The target is a KTSC domain-containing protein from Spirosoma.

Target sequence: MSVITEVAYQYIIDRLNTRSIRHDVHYFDSGAKMIDIWYNGHFYVIQMNSESIGFSEITEANPGFDTIPDESFYTSEKAQRHFESLLS

Starting antibody Fv, with heavy (HC) and light (LC) chains each numbered sequentially: VH: EVQLVESGGGLIQPGGSLRLSCSASEFDFSKSSMTWVRQAPGKGLEWVSIIFRNGDYNYADSVKGRFSISRDDSRNTLYLQMNSLRAEDTAVYYCARARFRYTPYGMTASIDIWGQGTMVTVSS VL: QSALTQPPSASGSPGQSVTISCTGTRSDIGRGNYVSWYQQHPGKAPKLIISEVNKRASGVPARFSGSKSGNRASLTVSGLQTEDEADYYCSSVDTHNMKVVFGTGTKVTVL

Structure prediction before any mutation:
């Protein structure tokens, strides 16, 4: 993962742990990571690779990973702001 | 009709390399996850590798470091570069389409379109 | 990377039922992961018959059904017909590493 993606990853994980929010992390041989998040009746997936950070809410109509993320960010700062908006 | 056609199989000596190709038609290849599955003669199915629509990938432990999966969406073609081949790599190699879905209750993968396979024989 | 365990063979007479087990670990079958089943006739490519534990693929007869409990999934073929003689494989995704796993395969013989 790029430095940008790694900074965002560490921020998000630390925040999830601090808030005791249920999450799982999945690792790929390509170096990508996915974070599954269960929060307030929503199921979110964050897809992270060397180039971007993608956010999706997974529903029957929007099954993750084989789809384009709902939103993609190319800076850690924007990804962190978006992540915090999901928690508010 | 939806088709997947593999090519590039053949006879090779141990330590050699081969590149398999798989041409796709009649579906949107760029929106699909693609996988290689192999079957040694008289044996069962063994998953080899997957490449997702976004270009991320995974390998079976038995081939990791030796095989490289790739895709060319402009040509609707899936590839498998096989290096440092061994006798145990002898198999029919199937190209296939995989569909992955998350739900809050589980993840599913189904392999719903299969090619006819191409034979790779690794023999001294 | 371990394969899912299936019995090597199963048999039944026409009209009877055959059940094929598929046993895995907590990380592949046991954690609510879905299971798929594939049928393969001699000399042919595999064909998806069941996805998501119990959902039949298009065109698959209702006599094929699937279930799961704990680390074990099952495929049942009721009303067995001669055309059901084939090899059957289960498959799931291991949640620890997001990798596909196949079962060892079961040869079904119609007597």
């Amino acid at each position: 993962m790029s430095v940008i993606t790694e900074v965002a990853y560490q921020y998000i994980i630390d925040r999830l742990n601090t808030r005791s929010i249920r999450h799982d992390v999945h690792y790929f041989d390509s170096g990508a990571k996915m974070i599954d998040i269960w929060y307030n009746g929503h199921f979110y997936v964050i897809q992270m690779n060397s180039e971007s950070i993608g956010f999706s809410e997974i529903t029957e109509a929007n099954p993750g990973f084989d789809t384009i993320p709902d939103e993609s960010f190319y800076t850690s700062e924007k990804a962190q702001r978006h992540f915090e908006s999901l928690l508010s | 009709e939806v088709q997947l056609v593999e090519s590039g199989g053949g006879l090779i000596q141990p330590g050699g390399s081969l590149r398999l190709s798989c041409s796709a038609s009649e579906f949107d290849f760029s929106k699909s996850s693609m996988t290689w599955v192999r079957q040694a003669p008289g044996k069962g199915l063994e998953w080899v590798s997957i490449i997702f629509r976004n270009g991320d990938y995974n390998y079976a432990d038995s081939v990791k470091g030796r095989f490289s999966i790739s895709r060319d969406d402009s040509r609707n073609t899936l590839y498998l570069q096989m290096n440092s081949l061994r006798a145990e790599d002898t198999a029919v190699y199937y190209c296939a389409r995989a569909r992955f879905r998350y739900t809050p209750y589980g993840m599913t993968a189904s392999i719903d379109i299969w090619g006819q396979g191409t034979m790779v024989t690794v023999s001294s | 990377q371990s394969a899912l365990t299936q019995p090597p063979s199963a048999s039944g007479s026409p009209g009877q039922s055959v059940t094929i087990s598929c046993t895995g670990t907590r990380s592949d079958i046991g954690r609510g992961n879905y299971v798929s089943w594939y049928q393969q006739h001699p000399g042919k490519a595999p064909k998806l018959i069941i996805s998501e534990v119990n959902k039949r693929a298009s065109g698959v007869p209702a006599r094929f059904s699937g279930s799961k409990s704990g680390n074990r999934a099952s495929l049942t073929v009721s009303g067995l017909q001669t055309e059901d003689e084939a090899d059957y494989y289960c498959s799931s995704v291991d949640t620890h590493n997001m990798k596909v796993v196949f079962g060892t395969g079961t040869k079904v013989t119609v007597l």

All structures and binding changes described here are computational predictions, not experimental observations.

Problem: Does the HC N58F + LC M98Y variant lose or gain affinity relative to the starting design?

Solution: Neither gain nor loss is predicted. HC Phe58 trades a hydrogen bond to the target's Asp29 backbone for contact with Tyr27, while LC Tyr98 reaches beyond target His26 to Phe28 and Met34. The salt bridge from LC Lys99 to Asp29 also disappears, so polar losses may cancel the added packing. The starting design remains the incumbent.

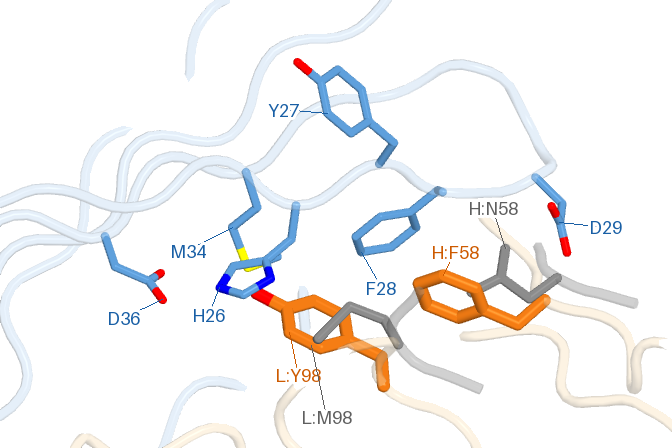
HC N58F + LC M98Y near target His26, Phe28 and Asp29, with old side chains gray, new ones orange and target residues blue. Here and below, any dashes link polar atoms that lie close in one sampled model; the text follows the consensus of the predictions, so the two can differ.

Problem: Should I expect HC R101K + HC Y102I to boost binding?

Solution: Yes, a boost is predicted. HC Lys101 gives up a salt bridge to target Glu60 and rests against Gly64. HC Ile102 keeps contact with target Met34, exchanges Val45 and Gly64 for Phe43 and Phe65, and forms a backbone hydrogen bond with Phe65. Branched isoleucine may fit this hydrophobic patch better, though neither substitution is tested alone. Both enter the new incumbent.

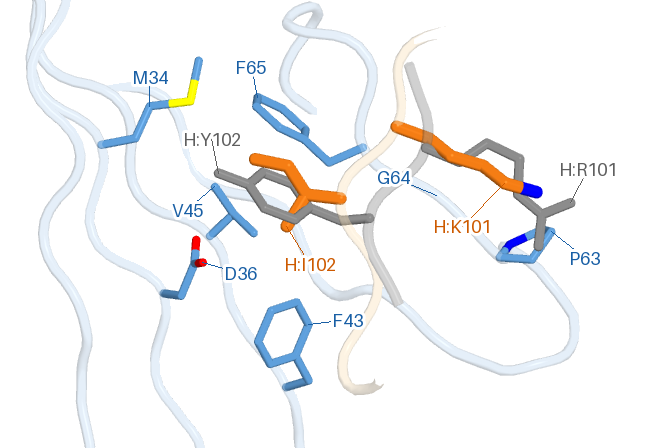
HC R101K + HC Y102I beside target Met34, Phe43, Gly64 and Phe65.

Problem: What verdict would you give HC P104V + LC N97D for binding the target?

Solution: Neutral; predicted binding is flat, and the incumbent stays. HC Val104 retains contact with target Phe43 and adds Ile58, perhaps offsetting a lost backbone hydrogen bond to Trp38. LC residue 97 only grazes target Tyr27 either way.

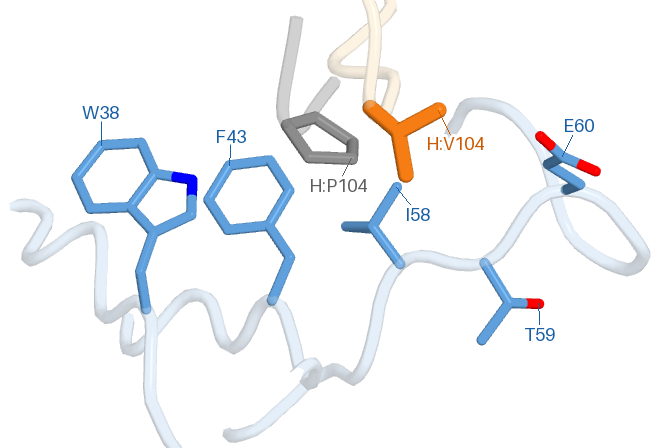
HC P104V near target Trp38, Phe43 and Ile58.

Problem: Would the HC S33A + HC I102F variant outcompete the incumbent for the target?

Solution: No, it is predicted to lose. HC Phe102 drops the packing against target Phe43 and Phe65, and its backbone bond shifts to Gly64. The ring may be too bulky, despite new contacts made by its loop neighbours. HC Ala33 also loses a faint contact with target Asp66.

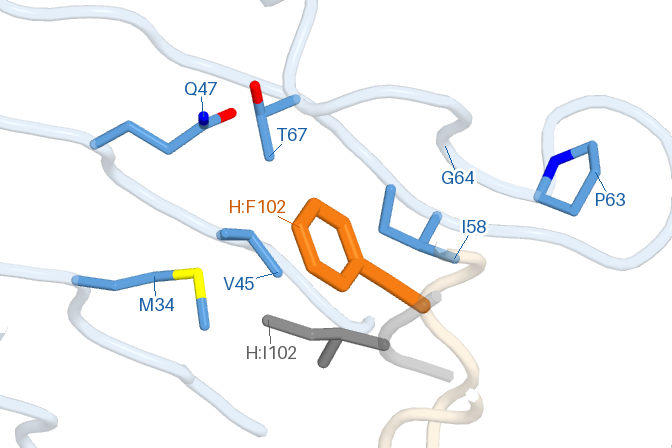
HC I102F among target Met34, Val45 and Gly64.

Problem: If we make HC K101M + HC P104K, do we lose affinity?

Solution: No, modelled affinity is kept, as is the incumbent. HC Met101 still meets target Gly64, suggesting that a positive charge is dispensable there. HC Lys104 preserves proline's contact with target Phe43 and its backbone bond to Trp38.

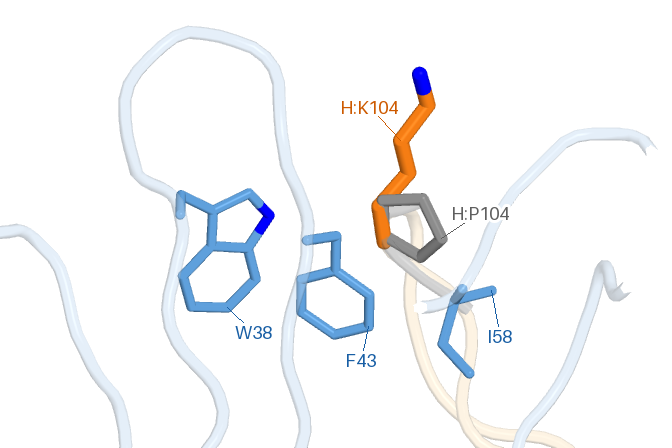
HC P104K beside target Trp38, Phe43 and Ile58.

Problem: Could you tell me whether HC D56I + LC R31D loses or gains affinity relative to the incumbent?

Solution: Neither, by prediction, so the incumbent stands. HC Ile56 sacrifices a hydrogen bond to target Ser30 but reaches Ala32 and Gln47. LC Asp31 loses the salt bridge to target Asp24, yet also removes a like-charge approach to Arg22. These trades may balance.

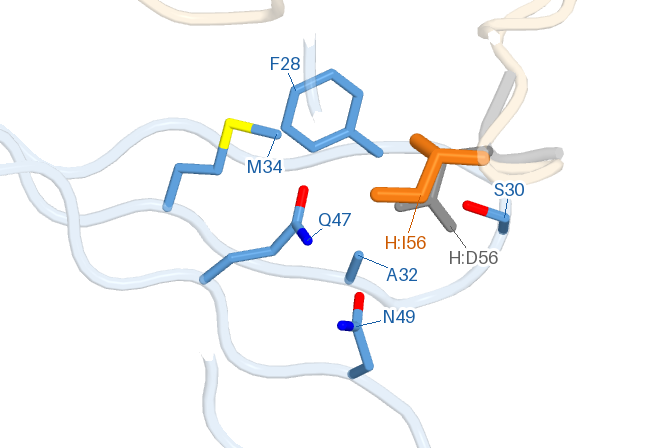
HC D56I near target Phe28, Ser30, Ala32 and Gln47.

Problem: Should I expect HC Y59R + HC I102T to boost binding?

Solution: No, expect a decline. HC Arg59 replaces a backbone hydrogen bond to target Asp29 with a salt bridge. HC Thr102 keeps target Phe43 but loses Met34 and Phe65, including the backbone bond. Threonine is plausibly too small and polar for this patch.

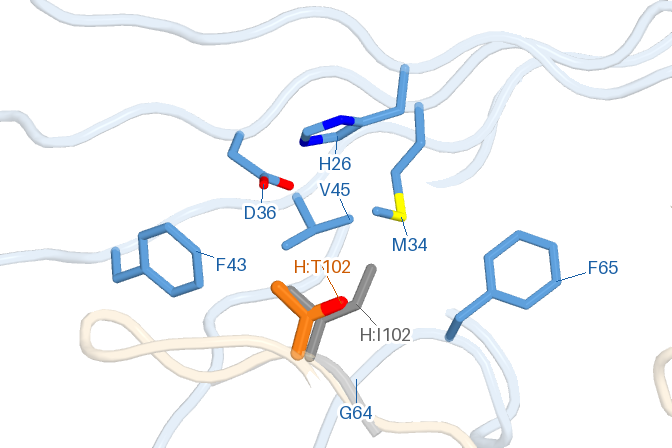
HC I102T among target Met34, Phe43 and Phe65.

Problem: What verdict would you give HC Y59T + HC M107H?

Solution: Unfavourable; computed binding goes down. HC Thr59 preserves the backbone bond to target Asp29, while HC His107 keeps target His26 and adds Met34 packing and a hydrogen bond to Asp36. These contacts do not explain the decline.

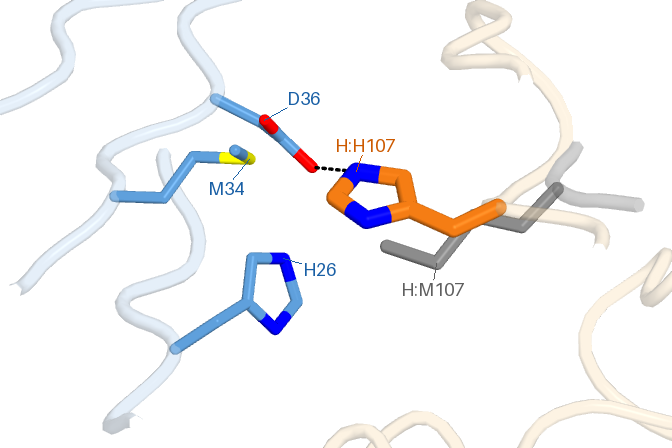
HC M107H beside target His26, Met34 and Asp36.

Problem: Would the HC F100D + HC Y105F variant outcompete the incumbent?

Solution: No, it is expected to lose. HC Phe100 lies against target Thr67, whereas aspartate only brushes that loop and may be repelled by its Asp66. HC Phe105 loses tyrosine's marginal contact with target Glu60.

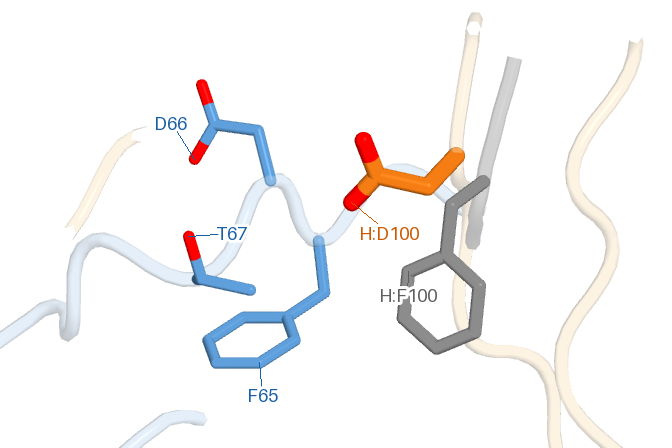
HC F100D near target Phe65, Asp66 and Thr67.

Problem: If we make HC F52V + HC K101E, do we lose affinity?

Solution: Yes, predicted affinity falls. HC Phe52 spans target Phe28 and Thr67, but the shorter valine reaches only Thr67, and HC Phe100 picks up the Phe28 contact. HC Glu101 leaves target Gly64 and brings negative charge toward an acidic region. Either substitution could be responsible.

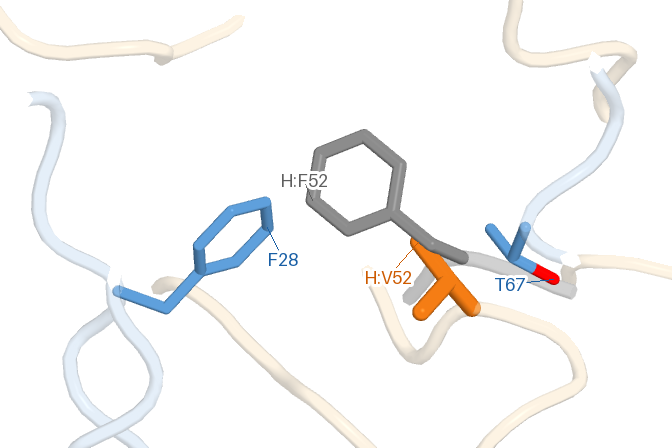
HC F52V with target Phe28 and Thr67.

Problem: Does HC D56N + HC Y59W lose or gain affinity relative to the incumbent?

Solution: Neither gain nor loss is computed, and the incumbent remains. HC Asn56 keeps the hydrogen bond to target Ser30 and adds one to Asn49. HC Trp59 retains its backbone bond to target Asp29 and now leans on that residue, but HC Lys64 loses its salt bridge there, possibly cancelling the gains.

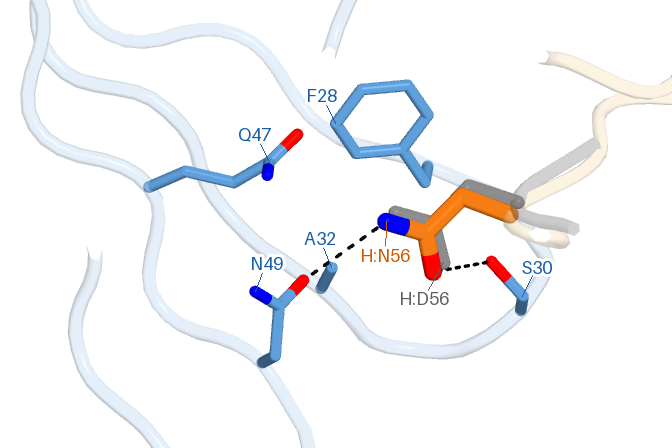
HC D56N near target Phe28, Ser30 and Asn49.

Problem: Should I expect HC I102M + HC Y105D to boost binding?

Solution: No, expect a decline. HC Met102 still touches target Met34 and Phe65 but loses Phe43 and the backbone bond to Phe65, suggesting that shape matters alongside hydrophobicity. HC Asp105 makes no lasting contact, and its charge may be unwelcome where tyrosine skims target Glu60.

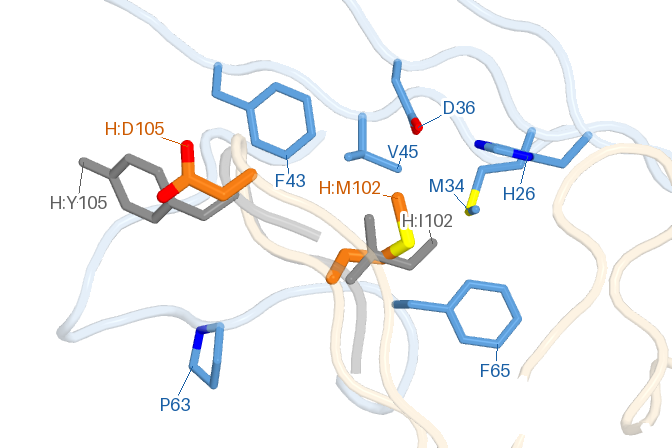
HC I102M + HC Y105D with target Met34, Phe43 and Phe65.

Problem: What verdict would you give HC Y59L + HC T103S?

Solution: Neutral; modelled binding is flat, and neither substitution is kept. HC residue 59 bonds to target Asp29 through its backbone, which leucine also supplies. HC Thr103 only skirts target Phe43, Ile58, Pro63 and Gly64, so serine, still grazing Phe43, probably gives up little.

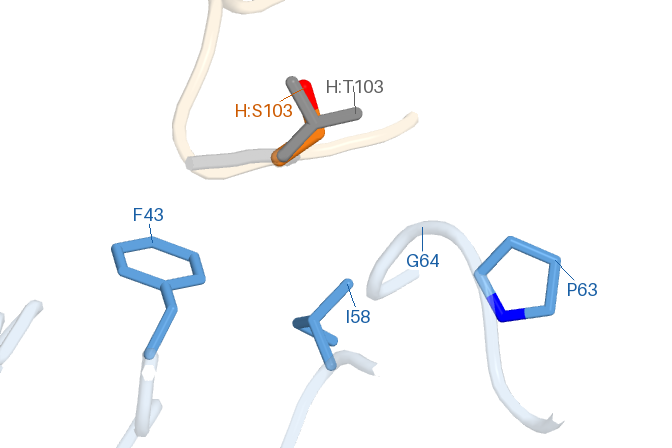
HC T103S near target Phe43, Ile58, Pro63 and Gly64.

Problem: Would the HC N54F + HC Y57I variant outcompete the incumbent?

Solution: No, it is predicted to lose by a wide margin. HC Phe54 spreads over target Gln47, Phe65, Thr67, Ile68 and Pro69 but forfeits asparagine's hydrogen bonds with Thr67. HC Ile57 keeps the backbone bonds to target Asp29 and Ser30 without tyrosine's packing against them. The added hydrophobic contact apparently cannot repay these losses.

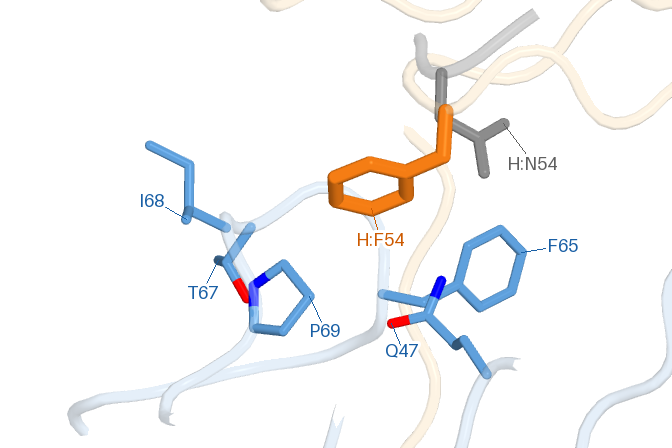
HC N54F among target Gln47, Phe65, Thr67, Ile68 and Pro69.

Problem: If we make HC R53Q + HC N58Y, do we lose affinity?

Solution: No, predicted affinity is kept, and the incumbent is unchanged. HC Gln53 stays against target Ile68 but loses the Asp66 salt bridge. HC Tyr58 swaps a hydrogen bond to the target's Asp29 backbone for contact with Phe28 and Asp29, while LC Thr95 loses its bond to target His26. The new packing may compensate.

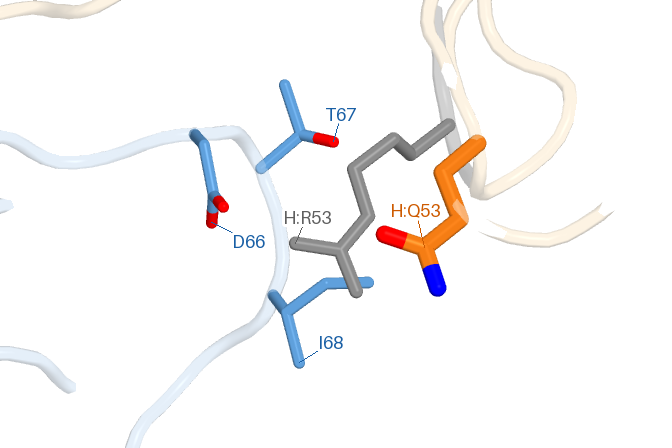
HC R53Q beside target Asp66, Thr67 and Ile68.

Problem: Could you tell me whether HC N54T + HC T103K loses or gains affinity relative to the incumbent?

Solution: It loses predicted affinity. HC Thr54 retains none of asparagine's bonding or packing with target Thr67, while HC residue 103 remains peripheral. The lost Thr67 interactions are the likelier cause, although the pairing prevents certainty.

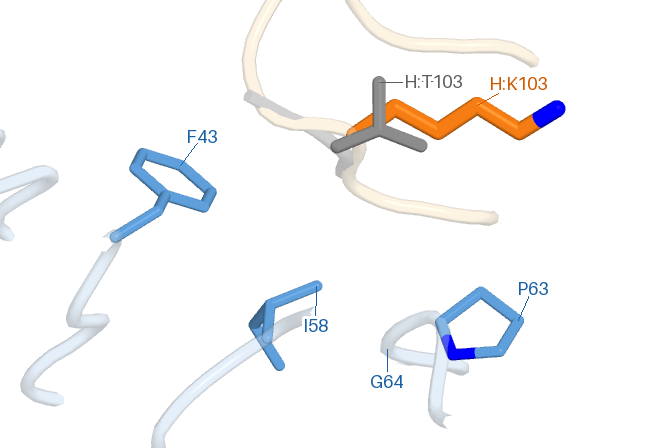
HC T103K near target Phe43, Ile58, Pro63 and Gly64.

Problem: Should I expect HC N58S + LC M98I to boost binding?

Solution: Yes, a boost is predicted. HC Ser58 keeps the hydrogen bond to the target's Asp29 backbone and now nestles against that residue. LC Ile98 retains contact with target His26 and Phe28, and both it and LC His96 gain backbone hydrogen bonds with target Tyr27. HC Ile102 also reaches target Val45. The more compact side chains may let the loops settle closer to the target. Both substitutions are carried forward.

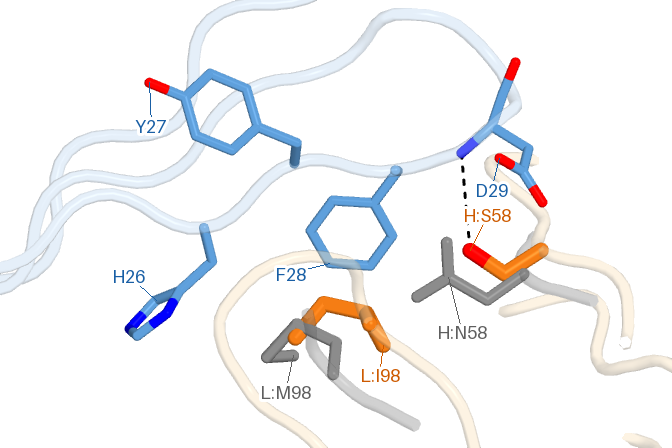
HC N58S + LC M98I along target His26, Tyr27, Phe28 and Asp29.

The best design overall carries HC N58S + HC R101K + HC Y102I + LC M98I and is predicted to bind far better than the starting design, with a confidently modelled interface.

Final sequence: VH: EVQLVESGGGLIQPGGSLRLSCSASEFDFSKSSMTWVRQAPGKGLEWVSIIFRNGDYSYADSVKGRFSISRDDSRNTLYLQMNSLRAEDTAVYYCARARFKITPYGMTASIDIWGQGTMVTVSS VL: QSALTQPPSASGSPGQSVTISCTGTRSDIGRGNYVSWYQQHPGKAPKLIISEVNKRASGVPARFSGSKSGNRASLTVSGLQTEDEADYYCSSVDTHNIKVVFGTGTKVTVL

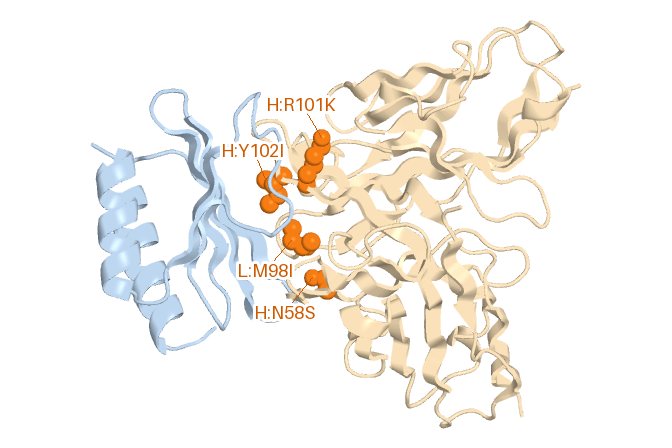
The whole final complex, with the target pale blue, the binder pale orange and the substituted side chains as orange spheres.

The predictions favour a binder that combines closely fitted hydrophobic packing with backbone hydrogen bonds. At HC 102, they prefer isoleucine against target Phe43, Val45 and Phe65; variants with tyrosine, phenylalanine, threonine or methionine there all fare worse. Around target Thr67, they favour hydrogen-bonding HC Asn54 and the aromatic rings of HC Phe52 and HC Phe100.

Along the target's His26 to Ser30 stretch, the favoured set is aromatic HC Tyr57, small polar HC Ser58, branched LC Ile98 and nonpolar HC Met107. HC positions 56 and 104 appear more tolerant, as does HC 59 with leucine or tryptophan.

Because substitutions come in pairs, each preference is an inference. With that caution, the predictions argue against adding acidic side chains at HC 100, 101 or 105, shrinking HC Phe52, or trading the hydrogen bonds of HC Asn54 for hydrophobic bulk.